Mutational analysis of a nanobody against a NIPSNAP domain protein

The target was a bacterial NIPSNAP domain-containing protein, of which the sequence used may represent a single domain. The site considered here combined helices, bearing both hydrophobic and polar side chains, with strand and loop residues.

Target sequence: MYVIREVLNCKPGKVRQMVEKFRSISTVLKEMGQEPLRVLTDVTGEPYWTIVAEARVEKIDDFFAMEQNLMTNETLRKTMADYHDLVDRGRREIYRLES

Starting nanobody (VHH) sequence: QVQLQESGGGLVQAGGSLRLSCAASGSTFRINIMGWYRQAPGKQRELLASISRSGYTIYADSVKDRFTISRDNAKNTVYLQINSLKPEDTAVYYCNSAESPYFFYYKDYWGQGTQVTVSS

The predicted pose of the binder on its target:
């Protein structure tokens, strides 16, 4: 079991819009019979306007399949079209779930 | 910034095969996903197959037993082998590419399309 974490540093005042985009992704995941994303925003530690999205998968290949399916979804392509206007930078972290 | 050029379409008899090619040029180093779509007159464009830079493939159920996507990363070229063609496969076939610097990617490039016509 793996946790994939996308950590994004949003432009000032843009975190709410990003939260709504990730909620839309979670709606599509539910329609595909998969778990919704866990969506987090900063309280302390990370810079202001940080959003974190987490997905759980059994195998790393399952994540790539999920990502490709989501990227070919027409509703999400429209919803995510301005994604780059909201984000300054980001990183992807992958952890093995030990418990 | 990225241009896509399809080739390999044409007229073919039912039961025949074609190999479509799509070459990407320009600022191609950010392209992660390439794919093939088709659109028949009066219908929505539909996904046929996609392939990641690492070679992971997805196929639409309607074509998974007849179509094969492949990719040459050194040439920035994606191929679609389309076998056992039927008149209902008649459409414009479009190449697509997508950048993936981050999770859940949005930026697309499209080719101008290549016509495939299947006669009975």
């Amino acid at each position: 079991m793996y946790v994939i974490r996308e950590v994004l540093n949003c432009k000032p005042g843009k975190v709410r819009q990003m939260v709504e985009k990730f909620r839309s992704i979670s709606t599509v995941l539910k329609e595909m019979g998969q778990e919704p994303l866990r969506v987090l925003t900063d309280v302390t530690g990370e810079p202001y306007w940080t959003i974190v999205a987490e997905a759980r998968v059994e195998k790393i290949d399952d994540f790539f399949a999920m990502e490709q399916n989501l990227m070919t979804n027409e509703t999400l392509r429209k919803t995510m079209a301005d994604y780059h206007d909201l984000v300054d930078r980001g990183r992807r972290e992958i952890y093995r779930l030990e418990s | 910034q990225v241009q896509l050029q399809e080739s390999g379409g044409g007229l073919v008899q039912a039961g025949g095969s074609l190999r479509l090619s799509c070459a990407a040029s320009g600022s191609t180093f950010r392209i992660n996903i390439m794919g093939w779509y088709r659109q028949a007159p009066g219908k929505q464009r539909e996904l046929l197959a996609s392939i990641s830079r690492s070679g992971y493939t997805i196929y639409a159920d309607s074509v998974k037993d007849r179509f094969t996507i492949s990719r040459d990363n050194a040439k920035n070229t994606v191929y679609l082998q389309i076998n056992s063609l039927k008149p209902e496969d008649t459409a414009v076939y479009y190449c697509n590419s997508a950048e993936s610097p981050y999770f859940f990617y949005y930026k697309d490039y499209w080719g101008q399309g290549t016509q495939v016509t299947v006669s009975s």

All structures and effects on binding were computed, and none was measured. Residues were numbered sequentially along each chain, without an antibody numbering scheme. Each variant was made from and compared with the baseline, the best design up to that point. The first baseline was the starting nanobody, which could not be placed on the target with confidence.

The mutation Y106W, in the binder's CDR3 loop, was predicted to be tolerated, with no clear gain. Whereas the tyrosine had no reliable placement, the tryptophan lay against target L70, M71, L76, R77 and M80. A large ring is chemically suited to such a mostly hydrophobic patch, but the contacts brought no advantage, and the baseline was unchanged.

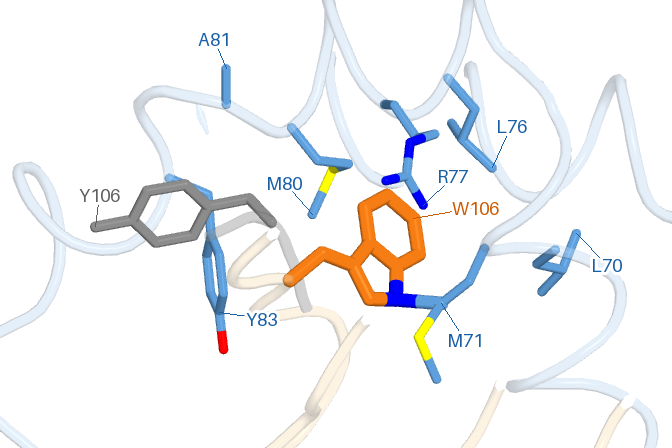
Y106W near target L70, M71, L76, R77 and M80, with the old side chain in gray, the new one in orange and target residues in blue. Each close-up shows one of several predicted models, with close polar atoms joined by dashes; a bond that most other predictions lack is treated as absent in the text.

Y106L, at the same position, was also predicted to be tolerated. With an aliphatic side chain replacing the ring, the nanobody still lacked a dependable binding mode, so there were no contacts to compare. The starting sequence remained the baseline.

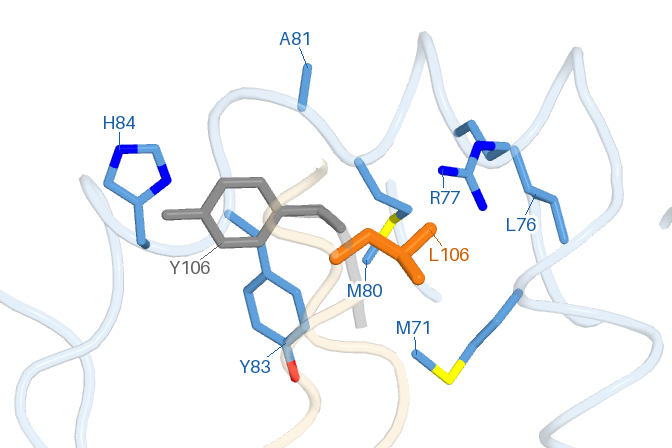
Y106L with target M71, L76, R77, M80 and Y83.

In CDR2, S52G was predicted to be advantageous. The nanobody now adopted a defined pose in which the backbone of G52 hydrogen-bonded to target Q68. Glycine has no side chain and permits unusual backbone angles, and either property may have let the loop approach the glutamine. This variant became the baseline.

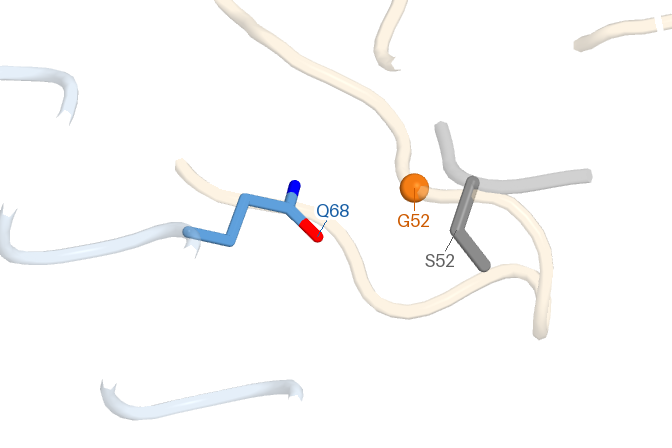
S52G beside target Q68.

I33Y/Y105K, which altered CDR1 and CDR3 together, was predicted to be damaging. In the baseline, binder I33 touched target Q68 and M71, while binder Y105 rested on target Y83 and H84. The variant could not be positioned reliably, and the effect of the added ring could not be separated from that of the added charge. The S52G baseline was kept.

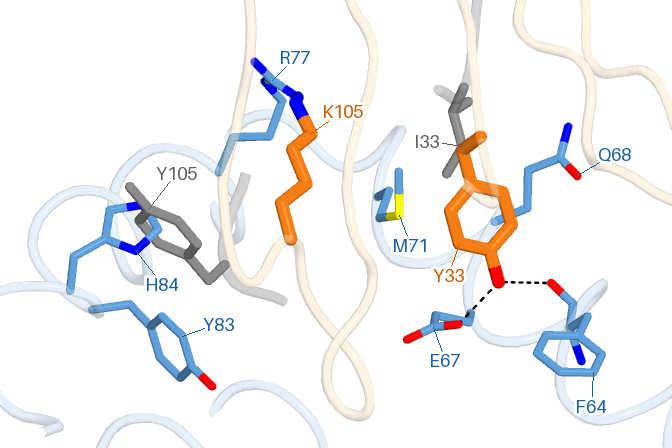
I33Y/Y105K with target F64, E67, Q68, M71, Y83 and H84.

The prediction for N32E/P101L/F104M, again spanning CDR1 and CDR3, was advantageous. Binder positions 32 and 101 made no persistent target contact before or after. F104 had lain against target I25, L70, L76, M80 and Y83; methionine exchanged Y83 for M71 and added a backbone hydrogen bond to target E67. Binder Y106 also gained contact and a hydrogen bond with E67, while binder I33 lost target M71. A flexible methionine and the removal of a proline may have let CDR3 settle differently, although no mutation could be credited alone. All three entered the baseline.

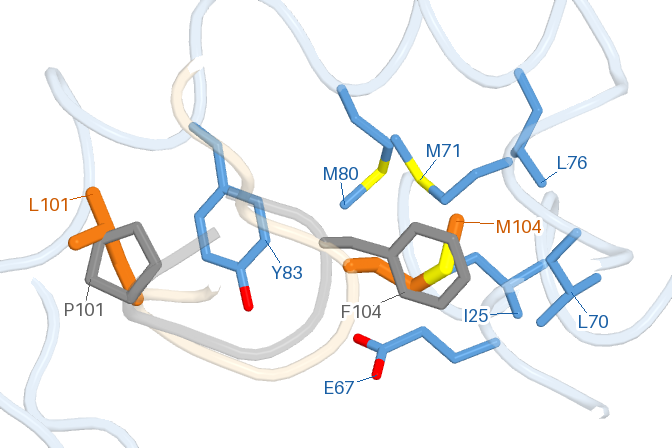
F104M and P101L with target I25, E67, L70, M71, L76, M80 and Y83.

The CDR3 pair F103W/Y106H was predicted to be damaging. Tryptophan preserved the backbone hydrogen bonds from position 103 to target E6 and Y83, but lost target I25 and M66 while reaching A53. Histidine at 106 touched target M71 and R77, giving up the tyrosine's hydrogen bond to E67. Binder I33 regained target M71, but Y56 and I58 each lost some contact, and Y102 lost its hydrogen bond to the backbone of target G90. The disturbance thus appeared to spread beyond the mutated sites, and the pair was discarded.

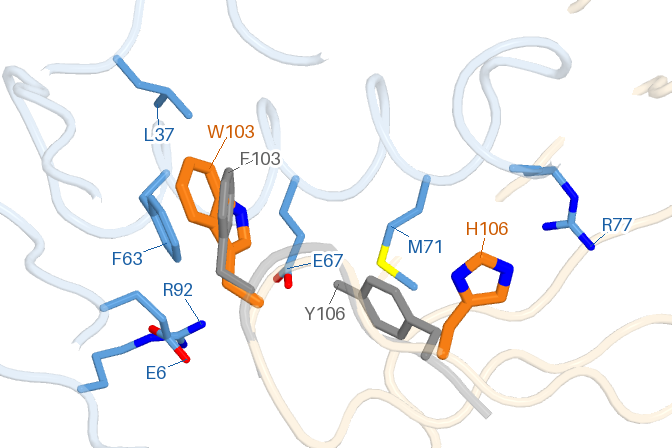
F103W/Y106H with target E6, L37, F63, E67, M71 and R77.

Y56T/Y105Q was likewise predicted to be damaging. In CDR2, Y56 had covered target A65, Q68 and N69 and hydrogen-bonded to N69, whereas threonine retained only the backbone bond to Q68. Glutamine at 105 still touched target Y83 and H84, but hydrogen bonds from binder Y102 to target G90 and from binder F103 to target E6 disappeared. Threonine was plausibly too short to cover the helix, though either mutation could have contributed. Neither was retained.

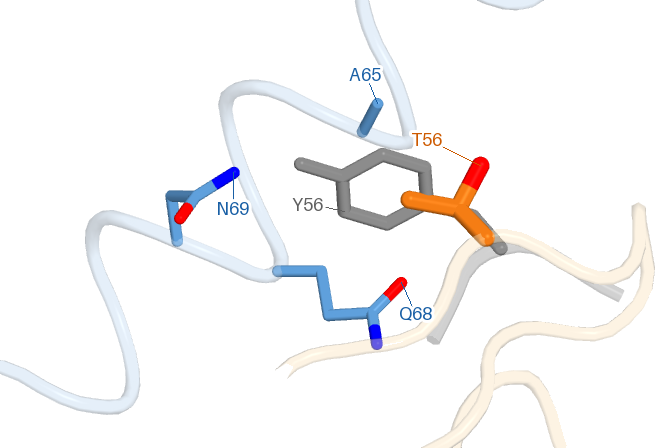
Y56T beside target A65, Q68 and N69.

I33Y/Y105K was then applied to the baseline containing N32E/P101L/F104M, and here it was predicted to be advantageous. Binder I33 had touched only target Q68. Tyrosine lay against F64, E67 and Q68 and hydrogen-bonded to E67 and the F64 backbone, a good use of a ring tipped with a hydroxyl. Lysine at 105 kept target H84 but lost Y83. Binder E32 and S100 gained contact with target F64, and binder S54 with target D61. These gains came at the expense of the contact between binder L47 and target T72, and of the hydrogen bonds from binder G52 and Y102. The pair joined the baseline, illustrating that identical mutations can have opposite predicted effects in different backgrounds.

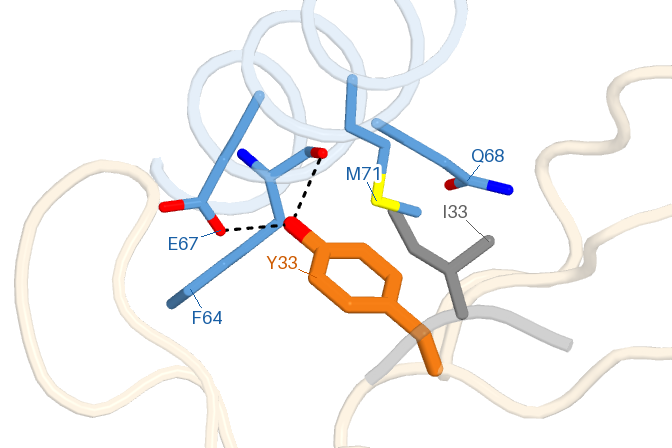
I33Y with target F64, E67, Q68 and M71.

G52T/L101Y was predicted to be severely damaging. Binder G52 had only grazed target Q68, as had binder L101 target R92, yet the variant had no reliable pose. A branched threonine may have crowded the place where glycine had earlier helped, although the bulky tyrosine could also have been responsible. The baseline stood.

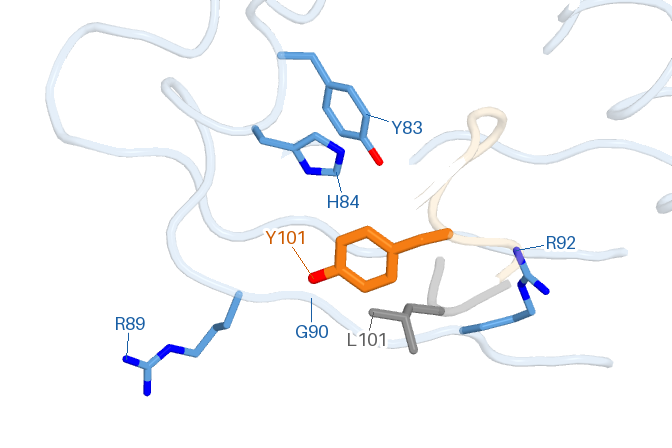
L101Y with target Y83, H84, R89, G90 and R92.

On its own, the CDR2 mutation S50G was predicted to be highly damaging. Serine had hydrogen-bonded to target Q68 through both its side chain and its backbone, and with glycine the placement of the nanobody became uncertain. Loss of the hydroxyl, perhaps with added flexibility, was the likely cause. The substitution that helped at position 52 therefore did not transfer to 50, and S50 was kept.

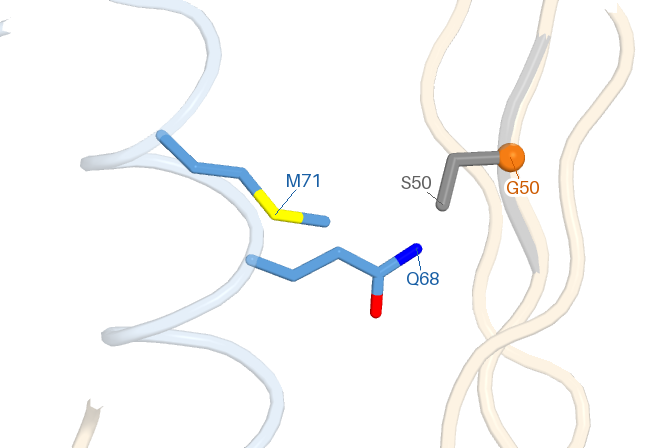
S50G, superimposed on the baseline pose, with target Q68 and M71.

For Y56T/Y102V/F103V, the predicted effect was strongly damaging. Threonine at 56 again kept only its backbone bond to target Q68. Binder Y102 had lain across target L8, V87, R89, G90 and R91, and binder F103 against target E6, F22, I25, F63 and L70. The valines made only glancing contact, and the backbone bonds from 103 were lost. The pose shifted, and a new salt bridge from binder D108 to target R77 did not compensate. The smaller side chains probably could not fill the space left by the rings, and the variant was dropped.

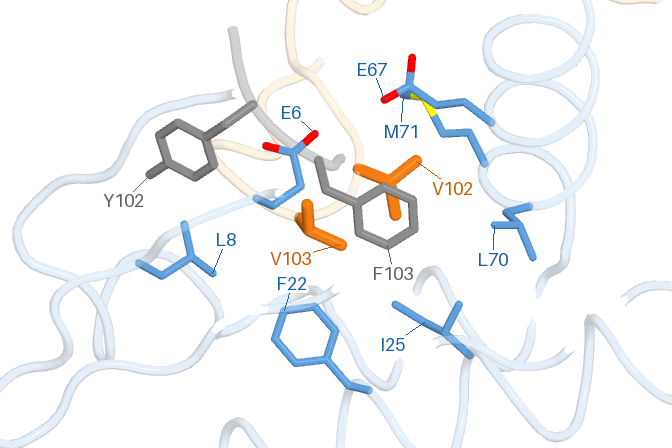
Y102V and F103V with target E6, L8, F22, I25, E67 and L70.

E32N/G52S, which restored two starting residues, was predicted to be very damaging. Binder E32 had rested on target F64 and binder G52 had brushed target Q68, but no dependable pose survived the reversion. The result agreed with a preference for glycine at 52, while leaving the contribution of position 32 unresolved. E32 and G52 stayed.

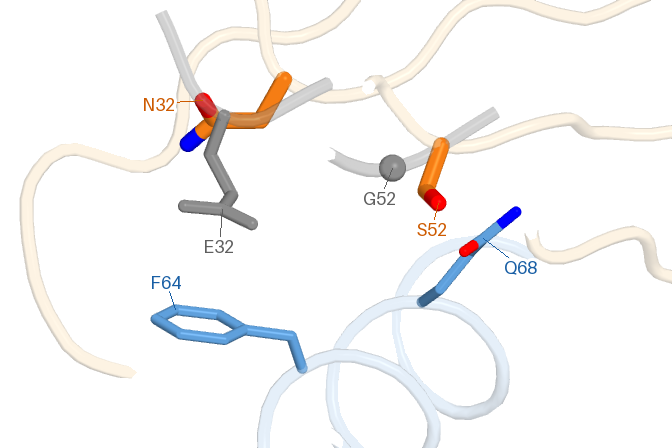
E32N/G52S with target F64 and Q68.

I51L/Y56F/F103Y was predicted to be severely damaging, although each exchange was conservative. Binder I51 had scarcely met target Q68, Y56 had hydrogen-bonded to target N69, and F103 had occupied largely hydrophobic surroundings. Removing a hydroxyl at 56 or burying one at 103 could have been costly, but the variant had no trustworthy pose with which to test either explanation. It was not adopted.

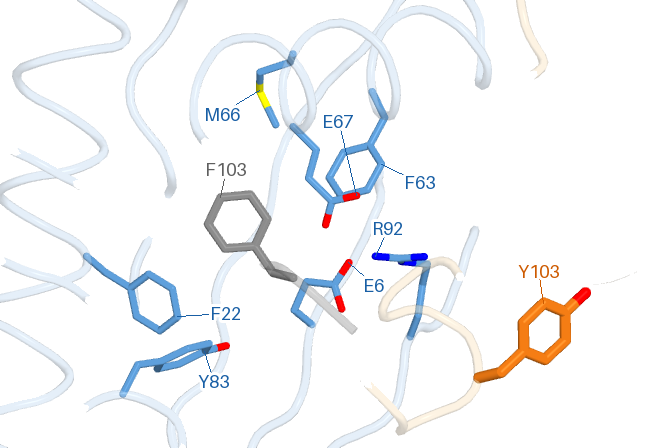
F103Y, overlaid on the baseline pose, with target E6, F22, F63, M66, E67 and Y83.

The combination Y56S/T57D/S100D was predicted to be highly damaging. Serine at 56 hydrogen-bonded to target Q68 but lost the ring's contacts, while position 57 remained marginal. In CDR3, S100 had touched target F64 and hydrogen-bonded to E67 and R92. Aspartate formed a salt bridge with R92 but brought its negative charge close to E67. A neutral hydroxyl probably suited these oppositely charged neighbors better, though the loss of Y56 confounded the comparison. The baseline did not change.

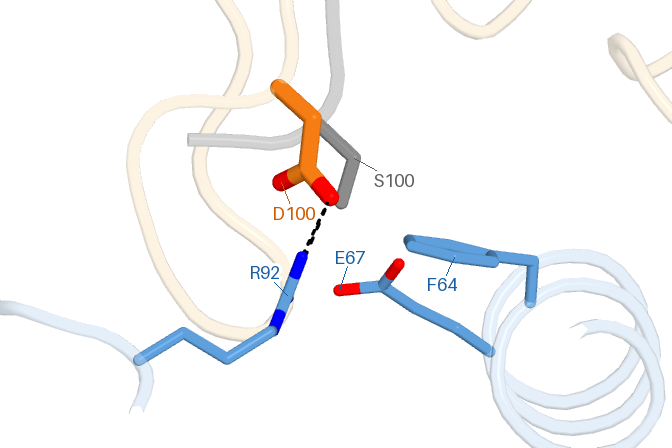
S100D with target F64, E67 and R92.

Y102T was predicted to be damaging. Threonine made a hydrogen bond to target Y83 but surrendered the tyrosine's contacts with target L8, V87, R89, G90 and R91. Binder S100 also lost its hold on target F64 and R92. A broad ring over the strands thus seemed more valuable than the new polar bond, and Y102 was retained.

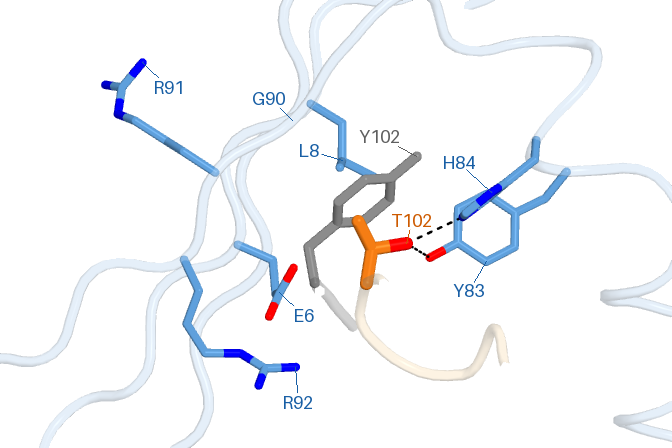
Y102T with target L8, Y83, G90, R91 and R92.

Within CDR3, Y102F/Y106S was predicted to be strongly damaging. Binder Y102 had covered the target strands and binder Y106 had leaned on target E67 and M71, whereas the variant could not be placed with confidence. The missing hydroxyl at 102, the lost bulk at 106, or both might have been responsible. The pair was set aside.

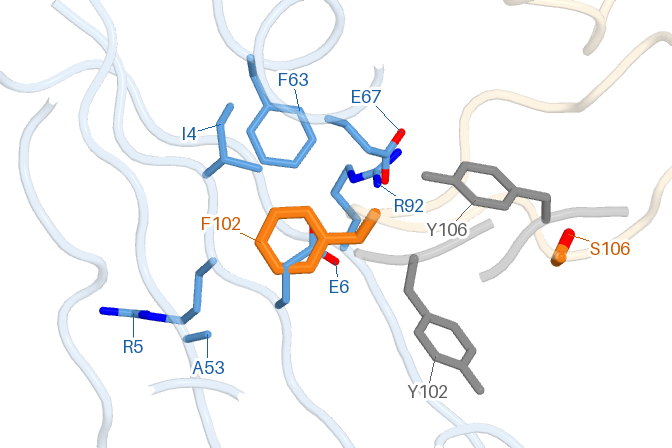
Y102F/Y106S, superimposed on the baseline pose, with target E6, F63, E67 and R92.

Y106M/D108W, also in CDR3, was predicted to be highly advantageous. Methionine touched target E67 and M71 just as tyrosine had, and position 108 made no lasting target contact as either aspartate or tryptophan. Binder S100 lost contact with target F64, and binder Y102 with target R89. The contacts therefore did not explain the gain. A change in loop conformation or the removal of a negative charge may have helped, but neither mutation was tested alone. Both were carried into the baseline.

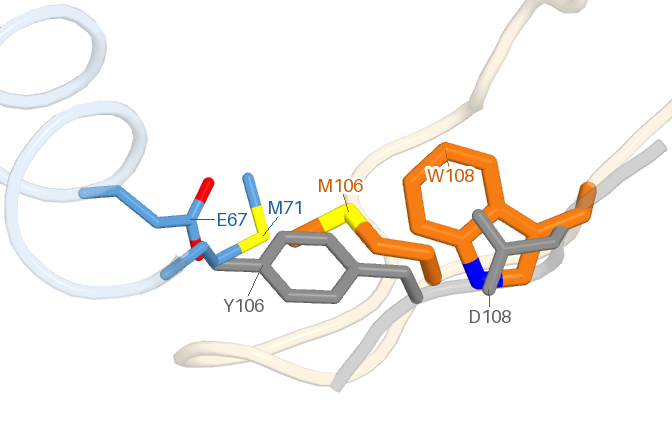
Y106M/D108W with target E67 and M71.

In CDR1, Y33T was predicted to be severely damaging. Tyrosine had spanned target F64, E67, Q68 and M71, with hydrogen bonds to E67 and the F64 backbone, and threonine left the nanobody without a reliable pose. Although threonine also has a hydroxyl, it presumably lacked the reach and surface of the ring. Y33 was kept.

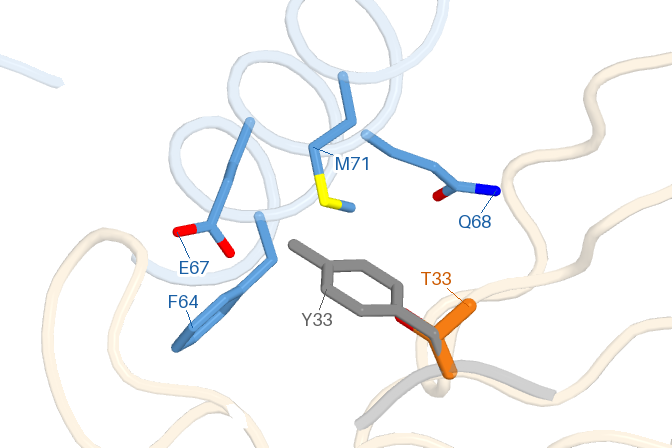
Y33T, overlaid on the baseline pose, with target F64, E67, Q68 and M71.

The best design overall carried N32E/I33Y/S52G/P101L/F104M/Y105K/Y106M/D108W. It had a confidently modelled interface and was predicted to be far superior to the starting nanobody.

Final sequence: QVQLQESGGGLVQAGGSLRLSCAASGSTFRIEYMGWYRQAPGKQRELLASIGRSGYTIYADSVKDRFTISRDNAKNTVYLQINSLKPEDTAVYYCNSAESLYFMKMKWYWGQGTQVTVSS

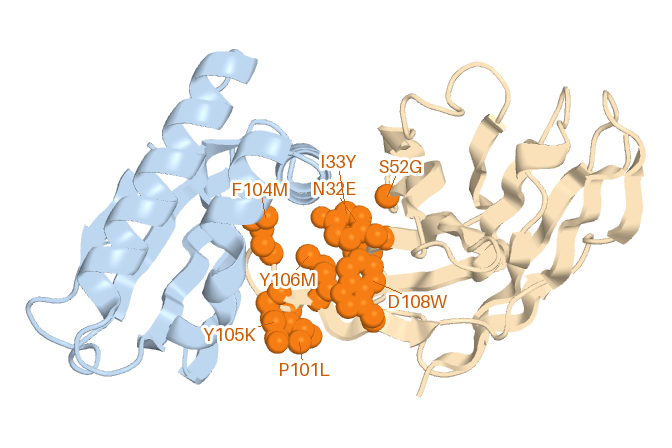
The final complex, with the target in pale blue, the binder in pale orange and side chains that differ from the start as orange spheres.

The predictions favored a binder that met the helical face around target F64, E67, Q68 and N69 with rings and neutral hydrogen-bonding groups. Single mutations supported tyrosine at binder position 33 in the final background, serine at 50 to bond with target Q68, and glycine at 52. Evidence from combined mutations also pointed to tyrosine at 56, against target A65 and N69, and to an uncharged serine at 100, between target E67 and R92.

In CDR3, the predictions favored tyrosine at 102 over the target strands and, less directly, phenylalanine at 103 among target F22, I25, F63 and L70. Flexible, hydrophobic methionines at 104 and 106 lay against target M71, and binder K105 against target H84. These three residues, like binder E32, L101 and W108, were favored only as members of groups, so their individual value remained uncertain.

The changes to avoid were shortening the aromatic residues at 33 or 102 and removing the hydroxyl at 50. Variants that restored a side chain at 52, replaced Y56 or F103 even with similar rings, or put an acid at 100 beside target E67 were also disfavored in the predictions, though always in the company of other mutations.